# Designing a minibinder against sulfurtransferase TusA

The target is the sulfurtransferase TusA from Alphaproteobacteria.

Target sequence: MADLEVDALGLLCPLPVLRLRKRMAPLPSGATVVLLADDPAAQIDVPHFCAEGGHEFLGVEGHAYSLRKG

Starting binder sequence: SLLEKAVIALYAAIINSVRKILDMIAKEHPEGKKELEKRMDEFVNEADKVLKKVLKKGDLSKKDYKKYTSELYQIQYEAMEKVLELFPEYD

The predicted pose of the binder on its target:
């Protein structure tokens, strides 16, 4: 369903967000992206990344953080 | 204030986060330990500059909060990007 899935399980923050940013960079606006991250800090880091980058944070389910590229 | 406390908490969290990663890398790459310590010191120095501004200002507006948290995250990301240039297997 998502246009891109970024696997960052096992990575300590901020590594998941840095990988996410790099992998989603070539995607067009409106693309849906899922980040898989199990470091609890991602709960704060991912919404912040979305806010700073103009992306829409769609929510989190388990370890899966969903967003829409702005 | 509540916003000041939140920025200070973020400061502590990013210090801890970067330290954990650099310690992990240094364990796996002992030959890089001196350079990683230098990068940690540089990162702490930059983060401390933001902390000093926050403590001096004290009562933060929502605009201040957004500015200082953005500065802290940028400092964290820049520090980690430099580390990843040295150890790209963690990228």
């Amino acid at each position: 369903m998502a246009d891109l899935e970024v696997d960052a399980l096992g990575l300590l923050c901020p590594l998941p967000v840095l990988r996410l940013r790099k992998r989603m960079a070539p995607l067009p606006s409106g693309a849906t992206v899922v980040l898989l991250a199990d470091d609890p800090a991602a709960q704060i880091d991912v919404p912040h990344f979305c806010a700073e980058g103009g992306h829409e944070f769609l929510g989190v389910e388990g370890h899966a953080y969903s967003l829409r590229k702005g | 204030s509540l916003l000041e406390k939140a920025v200070i908490a973020l400061y502590a969290a990013i210090i801890n986060s970067v330290r954990k990663i650099l310690d992990m890398i240094a364990k796996e790459h002992p030959e890089g330990k001196k350079e990683l310590e230098k990068r940690m010191d540089e990162f702490v120095n930059e983060a401390d500059k933001v902390l000093k501004k926050v403590l001096k200002k004290g009562d933060l507006s929502k605009k201040d909060y957004k500015k200082y948290t953005s500065e802290l995250y940028q400092i964290q990301y820049e520090a980690m990007e430099k580390v990843l240039e040295l150890f790209p297997e963690y990228d």

All structures and binding effects described here are computed estimates, untested by experiment.

## Helix 3, helix 1 and the C-terminal tail

The first candidate mutates the binder's Tyr73 to Arg, Leu86 to Lys and Asp91 to Ala. In helix 3, Tyr73 hydrogen-bonds to target Asp45 and rests against target His48, while Leu86 has no stable partner. The terminal Asp91 forms a salt bridge with target Lys22 and a backbone hydrogen bond to target Arg19.

Versus the starting sequence, this candidate is predicted to bind about equally well, so the start remains the working design. Arg73 makes a salt bridge with target Asp45, and Ala91 keeps only the backbone bond. One ion pair gained may offset another lost.

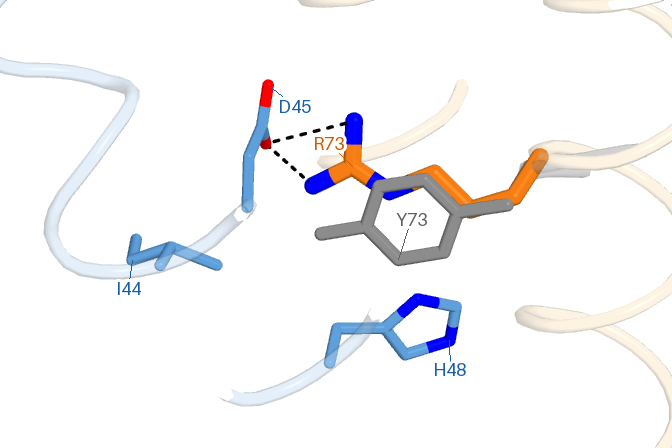
Binder Tyr73 to Arg, with the old side chain gray, the new one orange, and target Ile44, Asp45 and His48 blue. These views use one predicted model apiece and draw its polar contacts as dashes; the description keeps to bonds found in a majority of the models.

The next mutations are Ile21 to Met and Asp91 to Phe. Ile21, in helix 1, lies against target Leu12 and Leu15, while Asp91 holds target Arg19 and Lys22. The predicted result is much poorer binding. No reliable pose emerges, so the cause is uncertain, although phenylalanine cannot replace aspartate's charge pairing.

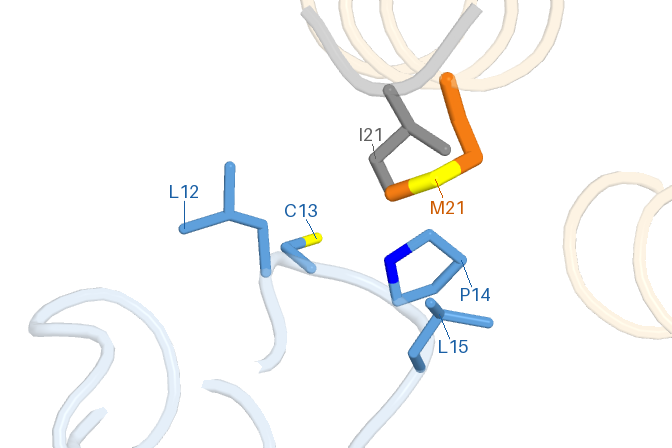
Binder Ile21 to Met, near target Leu12, Cys13, Pro14 and Leu15.

Glu81 to Gln and Asp91 to Asn replace the binder acids paired with target Arg21 and Lys22. According to the model, these mutations likely diminish binding greatly. The binder cannot be placed with confidence. Since amides retain shape but lack charge, this basic patch may need at least one acidic partner.

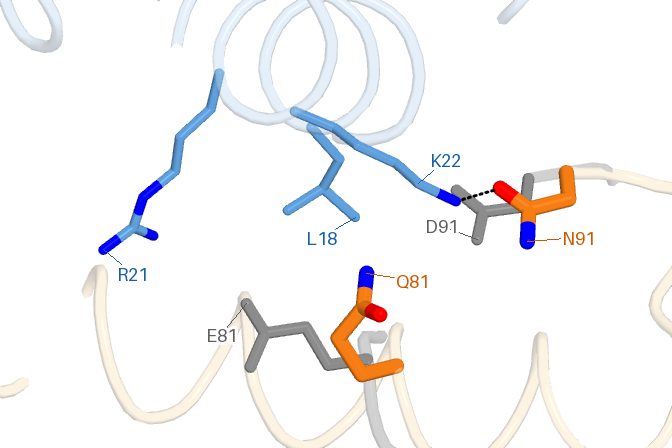
Binder Asp91 to Asn and Glu81 to Gln, near target Leu18, Arg21 and Lys22.

Ile21 to Val and Asp91 to Ser alter the contacts with target Leu12 and Leu15 and with target Arg19 and Lys22. When both are applied, binding should strengthen, and this becomes the working design. Val21 still meets both leucines. Ser91 keeps the backbone bond and hydrogen-bonds to target Lys22, although binder Tyr73 loses its bond to target Asp45. The smaller residues may fit more comfortably, but this candidate cannot separate their effects.

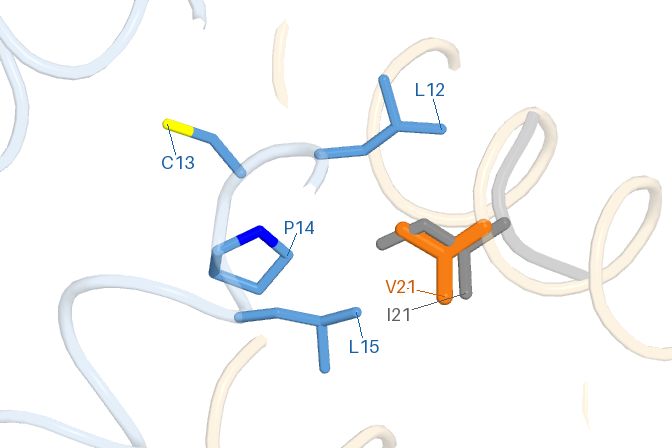
Binder Ile21 to Val, near target Leu12, Cys13, Pro14 and Leu15.

## The face of helix 1

Ala13 to Met lengthens a binder side chain that has no lasting target contact. The binder carrying it is predicted to outperform the working design, and Met13 is kept. It reaches target Ile44, plausibly burying hydrophobic surface that alanine leaves exposed. Elsewhere, binder Tyr73 regains its bond to target Asp45, while binder Ser17 loses one to the backbone of target Cys13.

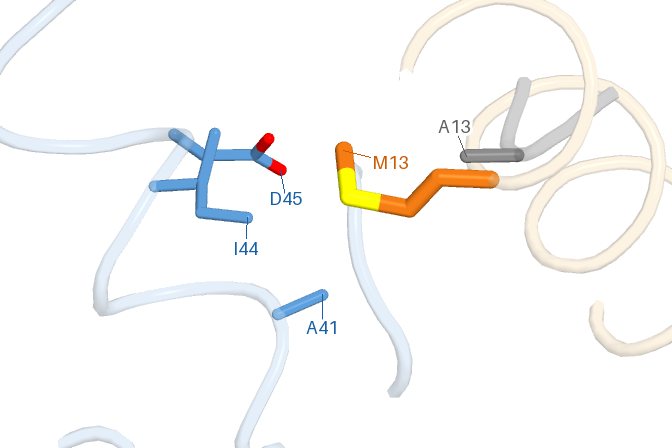
Binder Ala13 to Met, near target Ala41, Ile44 and Asp45.

Val21 to Ile restores the original residue against target Leu12 and Leu15. The resulting complex is likely looser, so valine stays. Isoleucine touches the same leucines, but binder Met13 loses target Ile44. The extra carbon may shift helix 1 enough to disturb packing two turns away.

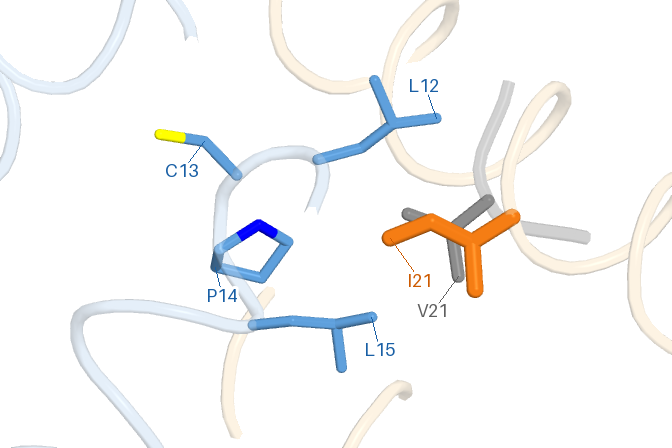
Binder Val21 to Ile, near target Leu12, Cys13, Pro14 and Leu15.

## The polar contacts and surrounding surface

The next candidate combines Asp23 to Asn, Glu81 to Asp and Leu86 to Arg. Only Glu81 engages the target, through its salt bridge to target Arg21. Versus the working design, it is predicted to bind better, and all three mutations carry forward. Asp81 preserves the bridge, and binder Leu84 gains contact with target Leu18. The shorter acid may draw helix 3 closer, though Asn23 and Arg86 could contribute by changing the charge from a distance.

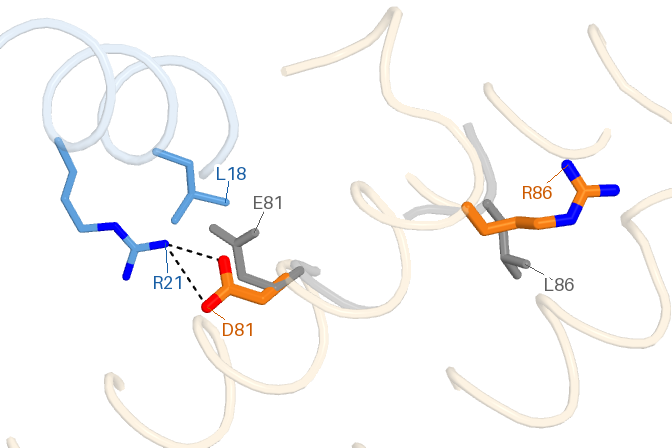
Binder Glu81 to Asp and Leu86 to Arg, with target Leu18 and Arg21.

Ser17 to Tyr, Ser70 to Gln and Asp81 to Trp enlarge three binder residues. Ser17 grazes target Cys13, Pro14 and Ala41, Ser70 hydrogen-bonds to target Glu52, and Asp81 pairs with target Arg21. The computed verdict is much poorer binding, and the set is discarded. Without a dependable pose, crowding and loss of the acid are only possible explanations.

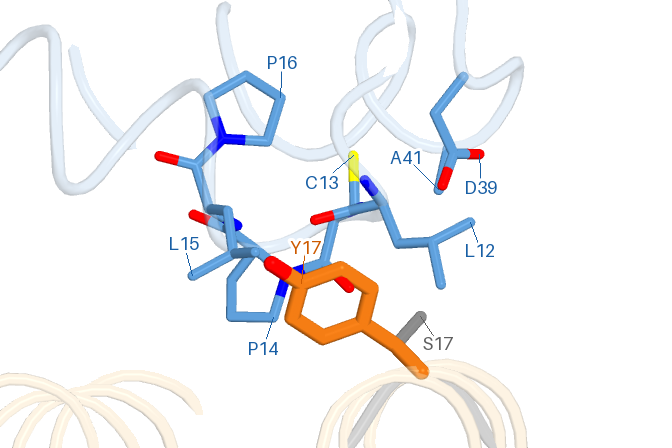
Binder Ser17 to Tyr, overlaid on the earlier design's pose, near target Cys13, Pro14, Ala41 and their neighbors.

Asp48 to Asn in binder helix 2 and Asp64 to Glu in helix 3 change residues without stable target partners. The model suggests no real effect on binding, and neither is kept. Both new side chains also stay clear of the target, which probably explains the tolerance.

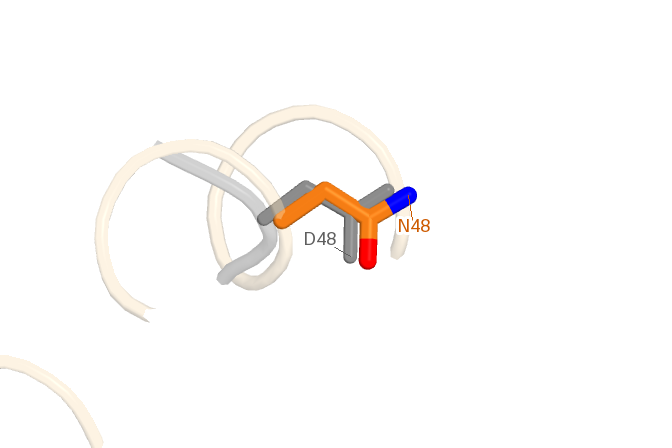
Binder Asp48 to Asn, with no target residue close enough to draw.

Tyr73 to Ala and Asp81 to Ala shorten the binder side chains that meet target Asp45 and His48, and target Arg21, respectively. With both applied, binding should weaken sharply, so the working design stands. No trustworthy pose remains. Alanine offers neither a ring nor a charge, and either loss could be responsible.

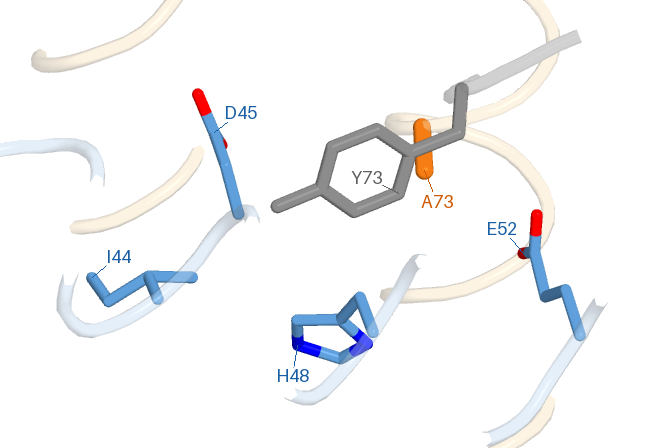
Binder Tyr73 to Ala, near target Ile44, Asp45, His48 and Glu52.

Asn23 to Lys, Tyr73 to Arg and Ser91 to Asp come next. Asn23 is off the interface, Tyr73 engages target Asp45 and His48, and Ser91 bonds to target Arg19 and Lys22. This binder is predicted to underperform the working design and is set aside. Yet Arg73 and Asp91 form salt bridges with target Asp45 and Lys22, and Arg73 hydrogen-bonds to target His48. These contacts do not explain the decline, though ion pairs need not repay the cost of shedding water.

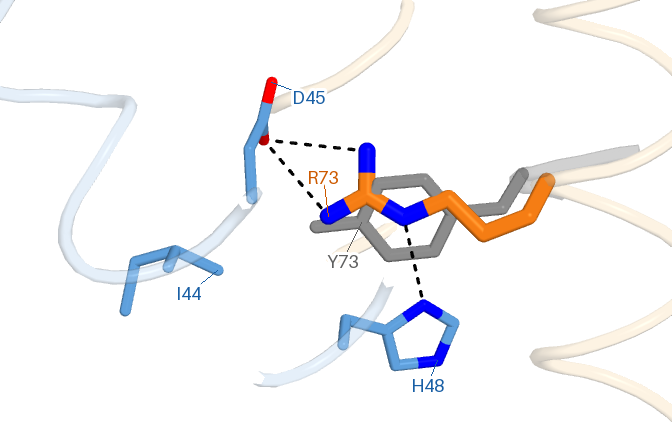
Binder Tyr73 to Arg, near target Ile44, Asp45 and His48.

Thr69 to Val swaps a hydroxyl for a methyl where helix 3 brushes target His48. The complex is likely no tighter or looser, and threonine stays. Valine makes the same glancing contact, probably too slight for polarity to matter.

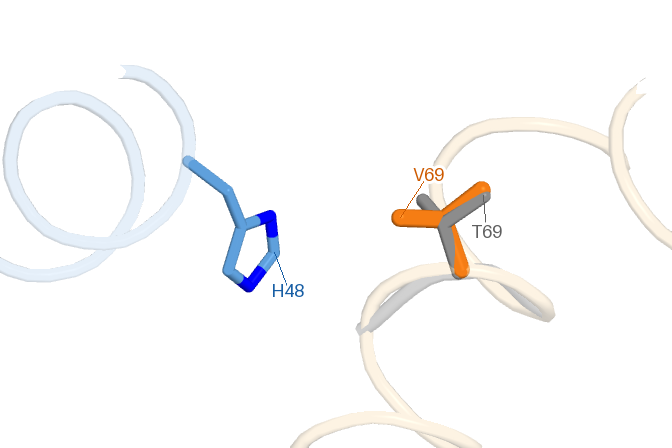
Binder Thr69 to Val, near target His48.

Another candidate combines Ser70 to Lys, Tyr73 to Ser and Tyr90 to Asp. Ser70 bonds to target Glu52, Tyr73 meets target Asp45 and His48, and Tyr90 in the tail skims target Leu15 and Arg19. The prediction is much worse binding than the working design, which is retained. The model settles on no clear pose. Losing the ring at 73 may contribute, as with alanine, but neither candidate isolates it.

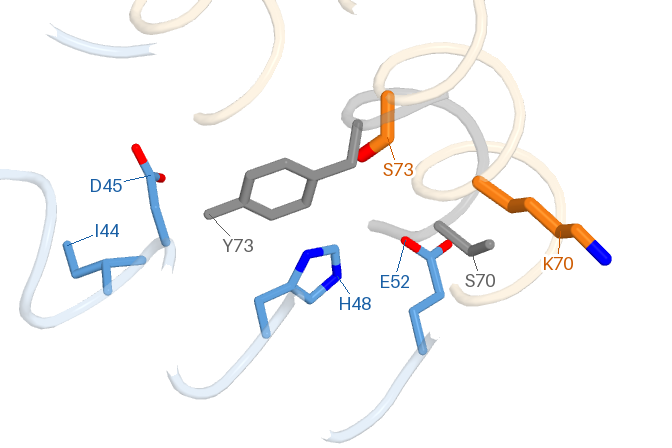
Binder Tyr73 to Ser and Ser70 to Lys, near target Ile44, Asp45, His48 and Glu52.

## The rim and the hydrophobic center

Ile14 to Leu, Glu37 to Asp and Asp64 to Glu alter one residue in each binder helix, none in regular contact with the target. The computed result is improved binding, and all three enter the working design. Only Leu14 reaches the target, lightly touching its Asp45. Leucine's different branching may help seat helix 1, but so faint a contact does not establish the cause.

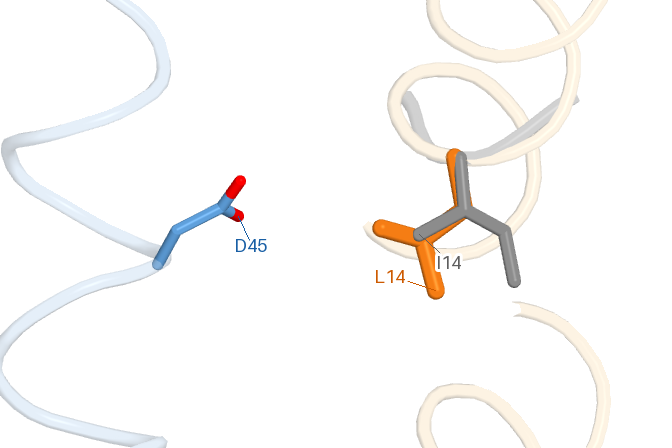
Binder Ile14 to Leu, near target Asp45.

Ala12 to Ile, Asp48 to Asn and Thr69 to Val involve two binder residues off the interface and one that brushes target His48. By the model's estimate, binding is likely unaffected, and none is adopted. Ile12 and Asn48 find no partner, and Val69 remains peripheral.

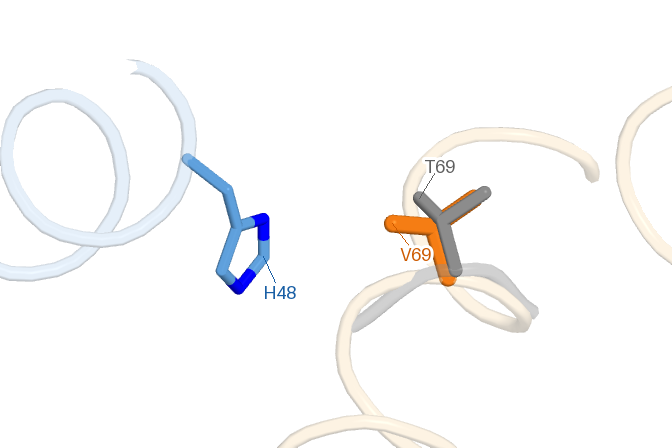
Binder Thr69 to Val, beside target His48.

Asp48 to Asn and Thr69 to Val are then tried as a pair, with only Thr69 near the target, at its His48. Binding should persist unchanged, and the working design stands. The contacts are also unchanged, suggesting that Ile12 was masking no benefit.

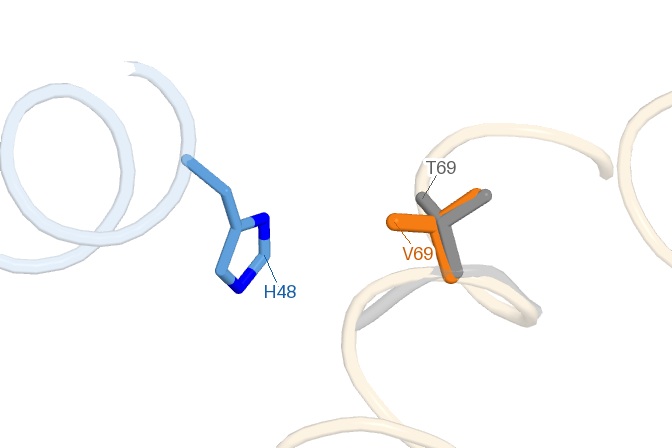
Binder Thr69 to Val, with target His48.

Thr69 to Val is now applied alone, at the same edge by target His48. This binder is expected to match the working design and is not kept. Valine still only grazes the histidine, so the mutations adopted since its first test do not appear to alter its role.

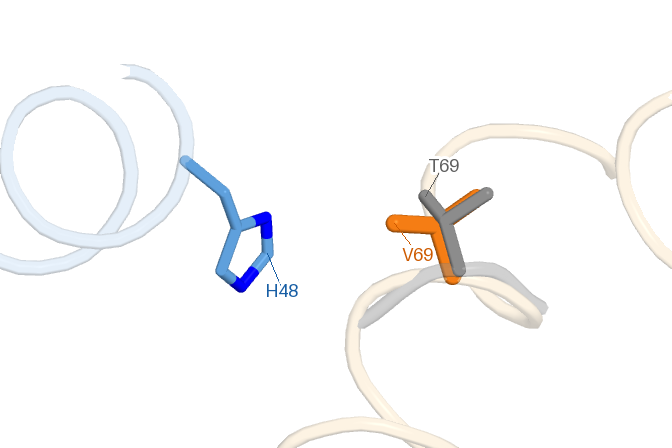
Binder Thr69 to Val, next to target His48.

Tyr73 to Arg, Met80 to Ile and Tyr90 to Phe span helix 3 and the tail. Tyr73 engages target Asp45 and His48, Met80 nestles against target Pro14 and Leu18, and Tyr90 skims target Leu15. The complex is likely far looser, and the candidate is dropped.

Arg73 forms a salt bridge with target Asp45, while Ile80 and Phe90 keep their predecessors' partners. Binder Ser17, Met24 and Tyr77 gain contacts with target Cys13, Leu12 and Pro14, respectively, but binder Leu84 loses target Leu18. The β-branched Ile80 may force a less favorable seating, although the three mutations cannot be separated.

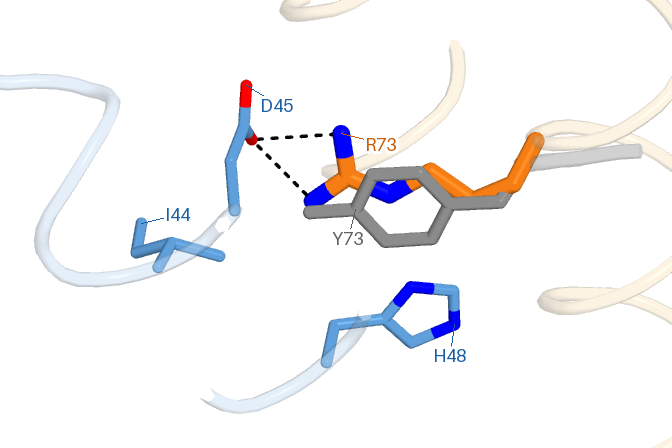
Binder Tyr73 to Arg, with target Ile44, Asp45 and His48.

Lys5 to Ala, at a helix 1 position without a target partner, accompanies Thr69 to Val beside target His48. Versus the working design, the pair is predicted to bind equally well, and neither is kept. Ala5 gains no contact and Val69 stays marginal, consistent with both lying outside the main interface.

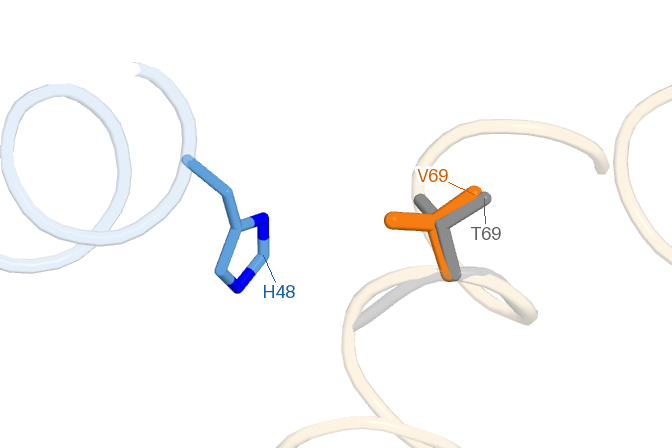
Binder Thr69 to Val, alongside target His48.

## What the TusA surface favors

The best design carries Ala13 to Met, Ile14 to Leu, Ile21 to Val, Asp23 to Asn, Glu37 to Asp, Asp64 to Glu, Glu81 to Asp, Leu86 to Arg and Asp91 to Ser. It is predicted to bind far better than the start, with a confidently modeled interface.

Final binder sequence: SLLEKAVIALYAMLINSVRKVLNMIAKEHPEGKKELDKRMDEFVNEADKVLKKVLKKGDLSKKEYKKYTSELYQIQYEAMDKVLERFPEYS

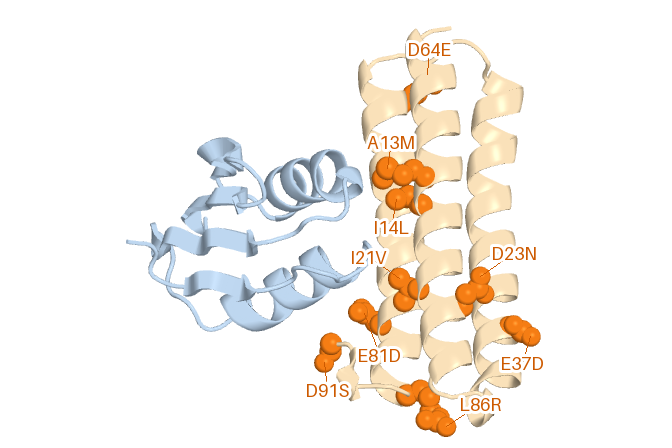
The final complex, with the target pale blue, the binder pale orange and side chains that differ from the start as orange spheres.

The predictions favor a closely fitted hydrophobic center. Binder Gln76, Tyr77, Met80 and Leu84 together cover target Pro14, Leu15, Val17 and Leu18. The clearest preferences, each isolated by a single mutation, lie on helix 1: methionine over alanine at 13, reaching target Ala41 and Ile44, and valine over isoleucine at 21, against target Leu12 and Leu15.

Around this center, the favored binder offers Ser70 to target Glu52, Tyr73 to target Asp45 and His48, an acid at 81 to target Arg21, and a small polar Ser91 to target Arg19 and Lys22. Every candidate lacking the acid at 81 is predicted to bind far worse, and none replacing Tyr73 improves, although all carry other mutations. With the same caveat, the predictions discourage bulk at 17 and isoleucine at 80. The substitutions tried at binder positions 5, 12, 48 and 69 make little computed difference, and extra salt bridges do not by themselves promise a tighter complex.